# Designing an antibody Fv against the SUKH-4 immunity protein

An arginine set among aromatic side chains on a β-strand marks this site on the SUKH-4 immunity protein, which also takes in helices and an acidic strand. The structures and binding effects described here are a prediction model's presumably reasonable guesses, and none was measured.

Target: MGSGGEVWQVRGGDVPVGEILIDEADFPWLSGHFTPGPGYAAIRDLFTRELALLERDLEEHREEWEAAYDEIRRRVSLSSPEGPVAEFLLHIEGDRAWFRWSDEPFED

Starting Fv: VH: EVQLVQSGAEVKKPGSSVKVSCKASGGFFLLSTDSWVRQAPGQGLEWMGGIELWSVKPNYAQKFQGRVTITADESTSTAYMELSSLRSEDTAVYYCARRWYIGYKILESWGQGTLVTVSS VL: NFMLTQPHSVSESPGKTVTISCTRSSGNVEEQLVYWYQQRPGSAPTTVIYRYDKRFSGVPDRFSGSIDSSSNSASLTISGLKTEDEADYYCQSNEPFDINKVFGGGTKLTVL

Computed backbone of the complex, before any changes:
């Protein structure tokens, strides 16, 4: 049994992208097993690109990483069992996903 | 390699406050967290609280709730810890540690420590 | 709340292997990641292991981490002990319903 067995949802609008079964916590991060849904294939490369940019020298690629992540934020939403979160950072690689979130919007 | 530099040692009277700074030489500020850990003479490490620099939201250990304030300034890559209502048992070395999340990989650095002595 | 219990001290000869335990009093060690820190006398801590068993950059491969769910514990193992390994070692983990990080009490390693 993971850390409570909570299942978090990733959606692209009305289309399920996948589910995350939480099995590890390293606050502020939660991580777990990612099960792809029907919407994942169309956007998988966004997550692959975002991670590749993050793993390079980020100071040199900061603006490029931010743009890649903004695309992800426009395309998907993240929901806890209690509903959508206001802000999130979400990584998906293979059958793993890990994220952190805020229930309150950041001010722009 | 990123280095963390903390402000210098301080001698304080009971009832006063201290504010310790922790400046990073580099690293992507937004994807990091800063933790504050103290160590009284001859004792172990004690987590006091931290701040997630992405959300700019602090978290505090229950023992210090109401006495500790943790803040950060992105423009200078500096985090601050302020401890109020000081007592003699607050005499300790105060460390900052900054953790960067780079995908699944973690980088972490510790500051050199700041000795705070509380004496009457 | 939970505690992380470590032996107060351990000692071993150069070239040998030592294991430092870190037992979690409540909750499941498998669900909350464990980190290990080294602190030499007079120095700031440094991070040696993250996420149970992953070495930080620059940490020799003779340092390893593991967990044992039956005893609800994590372990730091140092093989091929060197005199430079003499230090205090701390484990650290989190509680799922409490955002606090908790350190173990620390273990003084003496290399004789």
């Amino acid at each position: 049994m993971g850390s409570g067995g909570e299942v978090w949802q990733v959606r692209g609008g009305d289309v399920p992208v996948g589910e995350i079964l939480i099995d590890e916590a390293d606050f502020p991060w939660l991580s777990g097993h990612f099960t792809p849904g029907p919407g994942y294939a169309a956007i998988r490369d966004l997550f692959t690109r975002e991670l590749a940019l993050l793993e390079r020298d980020l100071e040199e690629h900061r603006e490029e990483w931010e743009a890649a992540y903004d695309e992800i934020r426009r395309r998907v939403s993240l929901s806890s069992p209690e509903g959508p979160v206001a802000e999130f950072l979400l990584h998906i690689e293979g059958d793993r996903a890990w994220f952190r979130w805020s229930d309150e919007p950041f001010e722009d | 390699e990123v280095q963390l530099v903390q402000s210098g040692a301080e001698v304080k009277k009971p009832g006063s406050s201290v504010k310790v700074s922790c400046k990073a030489s580099g690293g992507f500020f937004l994807l990091s967290t800063d933790s504050w850990v103290r160590q009284a003479p001859g004792q172990g490490l004690e987590w006091m609280g931290g701040i997630e620099l992405w959300s700019v939201k602090p978290n505090y250990a229950q023992k210090f709730q109401g006495r500790v304030t943790i803040t950060a300034d992105e423009s200078t890559s500096t985090a601050y810890m302020e401890l109020s209502s000081l007592r003699s048992e607050d005499t300790a070395v105060y460390y900052c540690a900054r953790r960067w999340y780079i995908g699944y990989k973690i980088l972490e650095s510790w500051g050199q420590g700041t000795l705070v002595t509380v004496s009457s | 709340n939970f505690m992380l219990t470590q032996p107060h001290s351990v000692s071993e000869s150069p070239g040998k292997t030592v294991t430092i335990s870190c037992t979690r009093s409540s909750g499941n060690v498998e669900e909350q990641l464990v980190y290990w820190y080294q602190q030499r006398p007079g120095s700031a801590p440094t991070t040696v292991i993250y996420r149970y068993d992953k070495r930080f950059s620059g940490v020799p491969d003779r340092f390893s981490g593991s967990i044992d769910s039956s005893s609800n514990s994590a372990s730091l193992t140092i093989s091929g002990l060197k005199t430079e390994d003499e230090a205090d070692y701390y484990c650290q983990s989190n509680e799922p319903f409490d955002i606090n990080k908790v350190f173990g009490g620390g273990t003084k390693l003496t290399v004789l």

Numbering is sequential along each chain, not by an antibody scheme. Numbered residues without a heavy-chain or light-chain label belong to the target.

1. In heavy-chain K57N/G103Q, the original lysine had grazed Ser102 and Glu104, and the glycine had made a backbone hydrogen bond to Trp98. The mutant was predicted to be affinity-lowering. Glutamine bonded to Glu55 and Glu93, apparently too little to repay the loss of the Trp98 bond and another between heavy-chain Gly27 and Glu59.

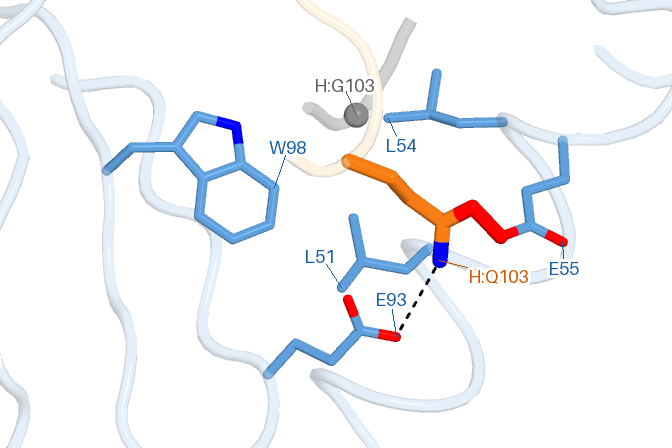
Heavy-chain G103Q near Glu55, Glu93 and Trp98, with the old residue gray, the new orange and the target blue. Only one of the repeated predictions is pictured each time, with dashes for its possible hydrogen bonds; some don't hold up in repeat predictions, and the text doesn't count them.

2. Heavy-chain G103T/light-chain E31L changed the same glycine and a glutamate resting on Gly2. This neither helped nor hurt computed binding. Threonine packed on Glu55 without the Trp98 bond, while leucine lay along Asp23 to Ala25 and paired backbones with Ala25, perhaps compensating.

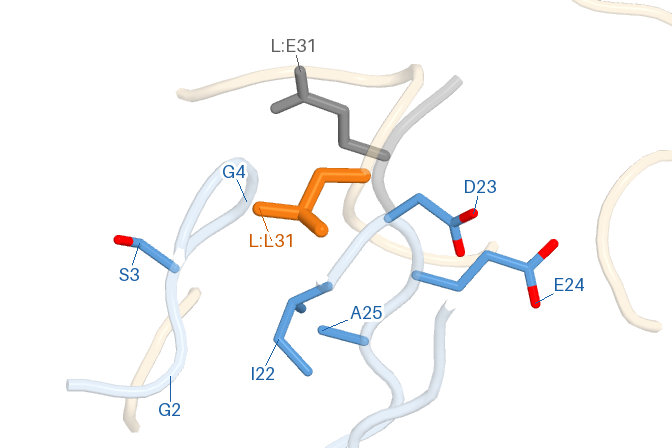
Light-chain E31L beside Gly2 to Gly4 and Asp23 to Ala25.

3. Light-chain E31D/R51L shortened that glutamate and removed an arginine just reaching Asp26. Grafting the pair onto the working design loosened its predicted grip. Aspartate only brushed Gly2, and leucine found no lasting partner. Losing positive charge near the acidic strand was plausibly the cost.

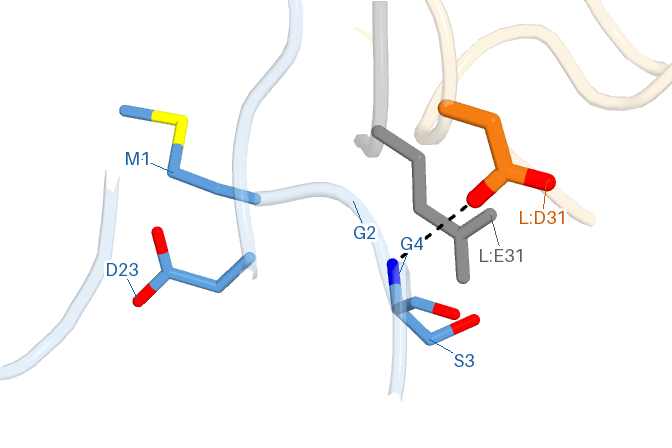
Light-chain E31D with Gly2, Ser3 and Asp23.

4. Heavy-chain G27E/light-chain E31S replaced the glycine bonded to Glu59 and the glutamate on Gly2. The mutant was modelled as affinity-preserving. Both new residues made only glancing contact, suggesting that neither original interaction mattered much.

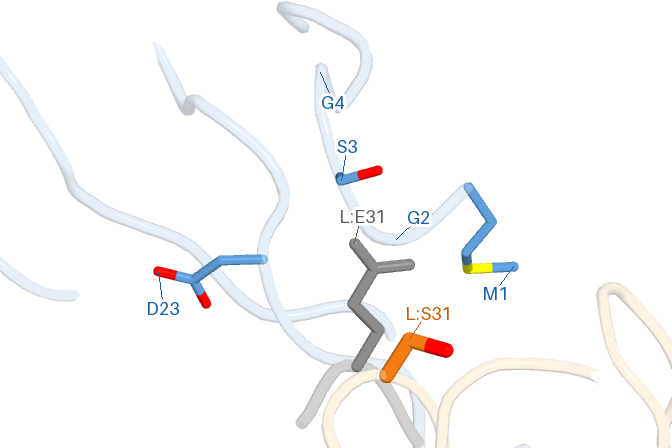
Light-chain E31S with Gly2, Ser3 and Asp23.

5. Heavy-chain W54Y/I102Y altered a tryptophan spread over Glu87, Phe88, Leu89, Arg100, Trp101 and Phe106, and an isoleucine against Leu54 and Glu55. Predicted binding hardly moved. The first tyrosine kept Leu89, Arg100 and Phe106, and the second settled on Leu58. A smaller ring seemed sufficient for the tryptophan's patch.

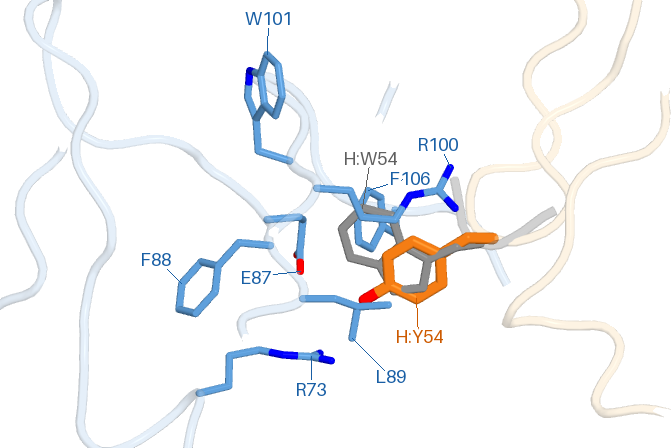
Heavy-chain W54Y among Leu89, Arg100 and Phe106.

6. Heavy-chain R99N/light-chain K101W exchanged an arginine salt-bridged to Asp26 and a lysine with no stable target contact. The modelled grip loosened. Neither replacement engaged the target. Heavy-chain Tyr101 gained a hydrogen bond to Asp26, probably a poor substitute for a charge pair.

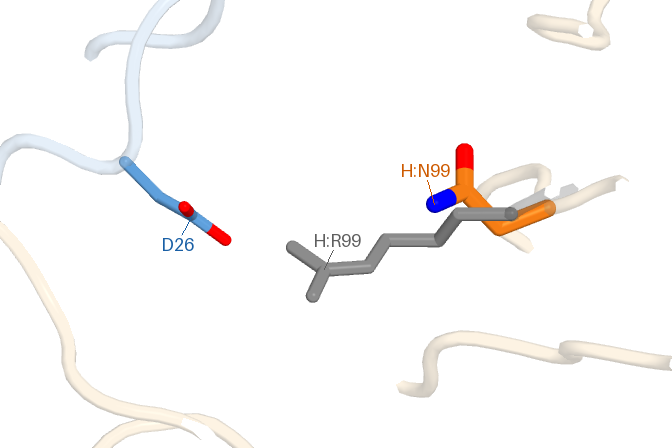
Heavy-chain R99N with Asp26.

7. Heavy-chain Y101R/light-chain E31D changed a tyrosine lying on Trp29 and the glutamate on Gly2. The prediction classed it as affinity-preserving. Arginine packed on Trp29 and Trp98 and bonded to Ser31, while aspartate skimmed Ala25. A flat, cationic guanidinium suits tryptophan rings, which may have let it stand in for tyrosine.

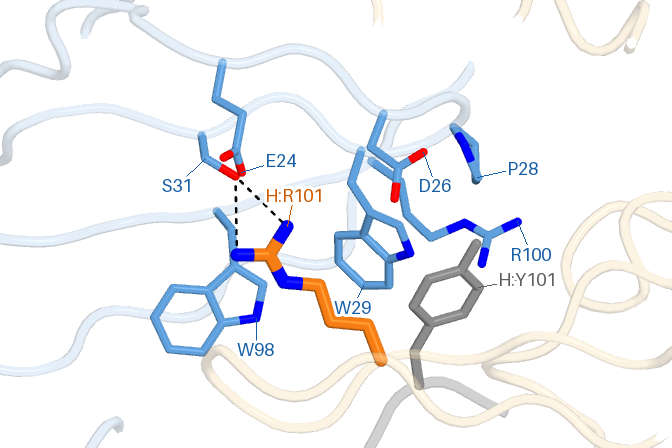
Heavy-chain Y101R near Trp29, Ser31 and Trp98.

8. Heavy-chain L31E/light-chain N94R put charges in place of a leucine on Trp65 and an asparagine grazing Phe27. This hurt computed binding. Arginine formed a salt bridge with Asp26, and glutamate bonded to His91 but sat against Trp29 and Leu54, close to Glu50. A carboxylate between greasy side chains and another acid was the likelier liability.

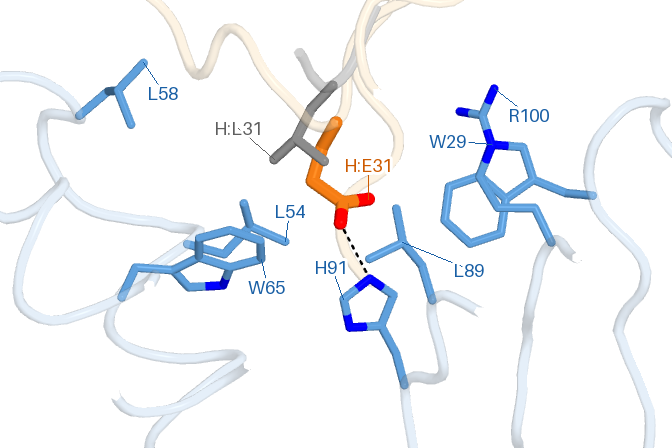
Heavy-chain L31E among Trp29, Leu54, Trp65 and His91.

9. Heavy-chain Y104M/light-chain Y35L removed one tyrosine packed on Trp98 and another hydrogen-bonded to Asp26. The working design's predicted grip was essentially unchanged. Methionine covered Ser31, Arg96 and Trp98, whereas leucine lost touch. Light-chain Asn94 picked up a bond to Asp26, possibly making up the difference.

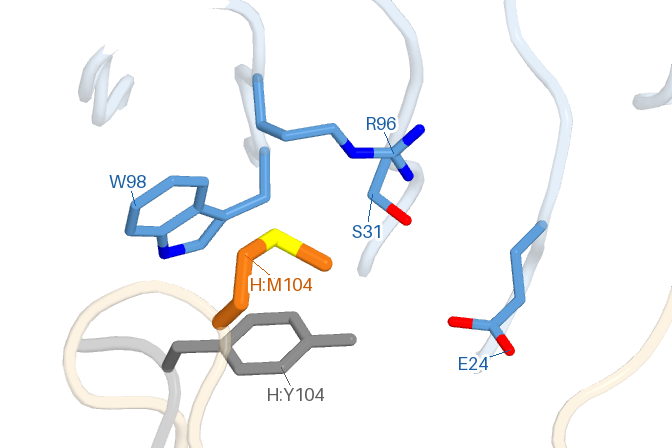
Heavy-chain Y104M with Ser31, Arg96 and Trp98.

10. Heavy-chain G103M/light-chain E31L again replaced the glycine bonded to Trp98 and the glutamate on Gly2. It was computed to be affinity-lowering. Methionine leaned on Glu55, the Trp98 bond disappeared, and the new leucine made only light contact. Heavy-chain Leu31 and Ile102 also left Trp65 and Leu54, respectively. Only methionine distinguished this from mutant 2, so its length may have unsettled the fit.

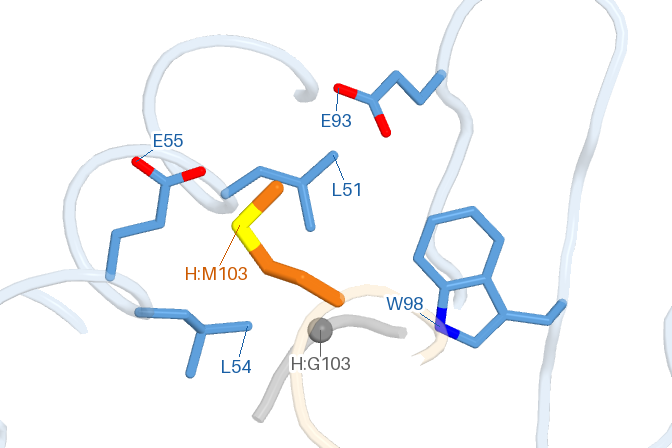
Heavy-chain G103M near Leu54, Glu55 and Trp98.

11. Heavy-chain E52D/W54Y trimmed a glutamate that touched Pro28 and paired with Arg100, along with the tryptophan on the Phe106 patch. Expected binding was neither helped nor hurt. Aspartate kept the salt bridge, and tyrosine added hydrogen bonds to Tyr69 and the Phe88 backbone. Conserving the charge and a ring was apparently enough.

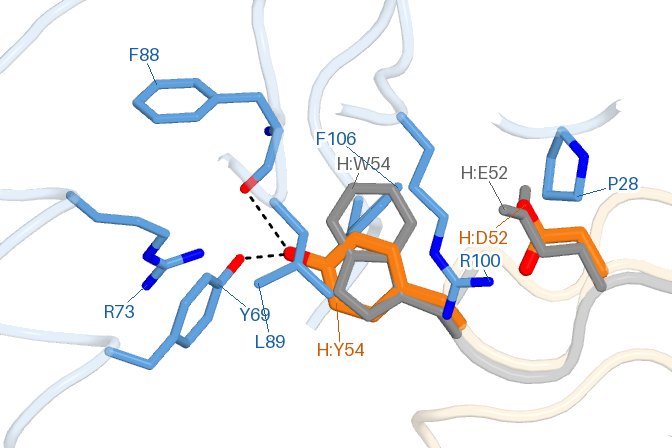
Heavy-chain E52D/W54Y with Pro28, Tyr69, Phe88 and Arg100.

12. Heavy-chain S55I/light-chain E31L changed a serine on Phe106 and the glutamate on Gly2. The graft left the modelled grip about where it was. Isoleucine still reached only Phe106. Leucine again paired backbones with Ala25, seemingly adding little.

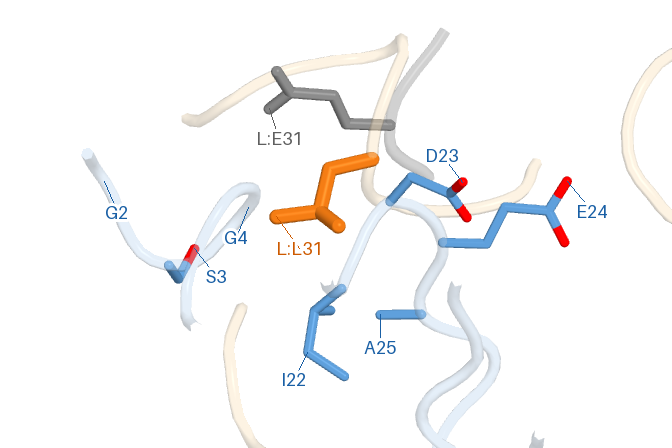
Light-chain E31L beside Ser3, Gly4, Glu24 and Ala25.

13. Heavy-chain S55F/light-chain L33S replaced that serine and a leucine lying along Glu24 to Asp26, backbone-bonded to Ala25. The mutant was predicted to be affinity-enhancing and became the working design. Phenylalanine spanned Glu87, Phe88, Arg100, Trp101, Ser102 and Phe106, while heavy-chain Trp54 shifted to Trp65 and Tyr69. The new serine kept the Ala25 backbone pairing and added a hydrogen bond there. Two adjacent rings covering more hydrophobic surface could explain the gain, though neither mutation was tested alone.

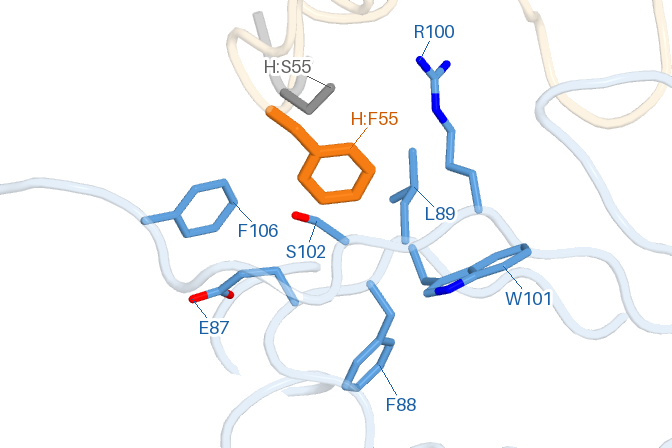
Heavy-chain S55F among Phe88, Arg100, Trp101 and Phe106.

14. On that background, heavy-chain E52Q/W54V altered the glutamate paired with Arg100 and the tryptophan now on Trp65, Tyr69 and Phe106. Computed binding suffered. Glutamine rested on Pro28 without the salt bridge, and valine scarcely reached Arg100 and Phe106. The missing charge, the missing ring or both could have been responsible.

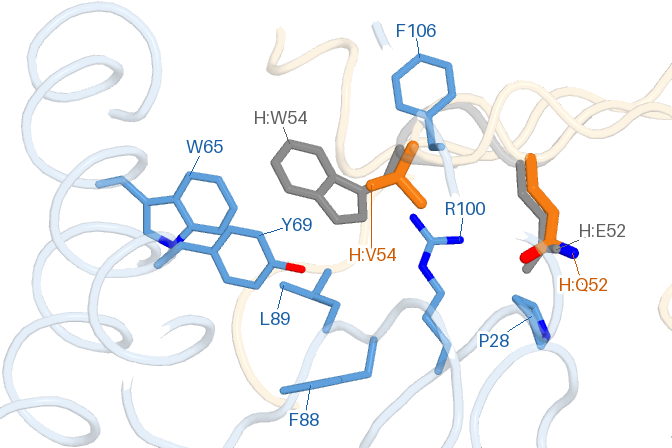
Heavy-chain E52Q/W54V with Pro28, Trp65, Arg100 and Phe106.

15. Heavy-chain W54Y/light-chain I99M changed the same tryptophan and an isoleucine on Phe27. The graft improved the predicted grip, and both mutations joined the working design. Tyrosine packed on Trp65, Leu89 and Phe106, methionine stayed on Phe27, and heavy-chain Thr33 regained Pro28. Mutants 5 and 11 had carried this tyrosine without benefit, so it may have fitted better beside the new phenylalanine, or methionine may have contributed.

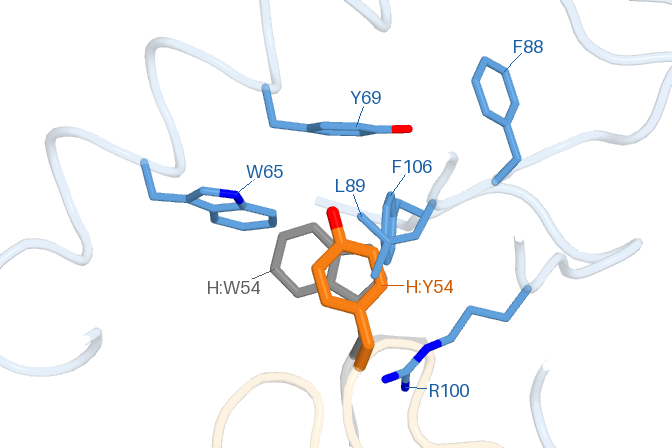
Heavy-chain W54Y near Trp65, Leu89 and Phe106.

16. Heavy-chain S32R/Y54T replaced a serine brushing Arg100 and that tyrosine on Trp65, Leu89 and Phe106. The mutant was modelled as affinity-lowering. Neither new residue held the target, and heavy-chain Leu31 lost its backbone bond to Arg100. Threonine, like valine, was probably too short, though an arginine near Arg100 may also have been unwelcome.

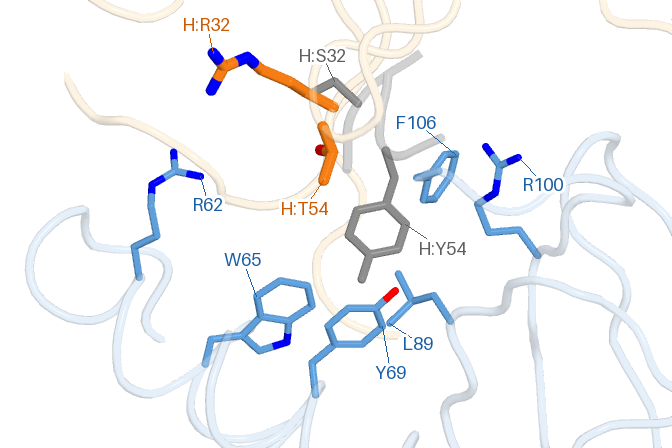
Heavy-chain S32R/Y54T with Trp65, Leu89, Arg100 and Phe106.

The best design overall was mutant 15, carrying heavy-chain W54Y/S55F and light-chain L33S/I99M. It was predicted to bind better than the starting Fv, with moderate confidence in its modelled interface.

Final Fv: VH: EVQLVQSGAEVKKPGSSVKVSCKASGGFFLLSTDSWVRQAPGQGLEWMGGIELYFVKPNYAQKFQGRVTITADESTSTAYMELSSLRSEDTAVYYCARRWYIGYKILESWGQGTLVTVSS VL: NFMLTQPHSVSESPGKTVTISCTRSSGNVEEQSVYWYQQRPGSAPTTVIYRYDKRFSGVPDRFSGSIDSSSNSASLTISGLKTEDEADYYCQSNEPFDMNKVFGGGTKLTVL

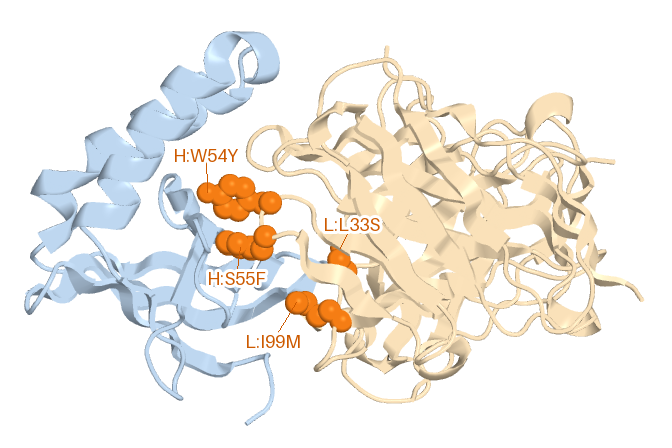
The final complex, with the target pale blue, the binder pale orange and the side chains changed from the start as orange spheres.

The predictions favored aromatic rings at heavy-chain positions 54 and 55, together covering Trp65, Phe88, Leu89, Arg100 and Phe106, with hydrophobic heavy-chain Leu31 against the helices. They also favored complementary charges: an acid at heavy-chain 52 for Arg100, and arginines at heavy-chain 99 and light-chain 51 for Asp26. Serine at light-chain 33 sufficed for backbone pairing with Ala25, and a hydrophobic residue at light-chain 99 suited Phe27. Heavy-chain 101 and 104 accepted other large side chains against Trp29 and Trp98, and light-chain 31 appeared permissive.

Because mutations came in pairs, the warnings are inferences. The predictions argued against short side chains at heavy-chain 54, long ones in place of heavy-chain Gly103, an acid at heavy-chain 31, and removing the charged partners of Asp26 and Arg100.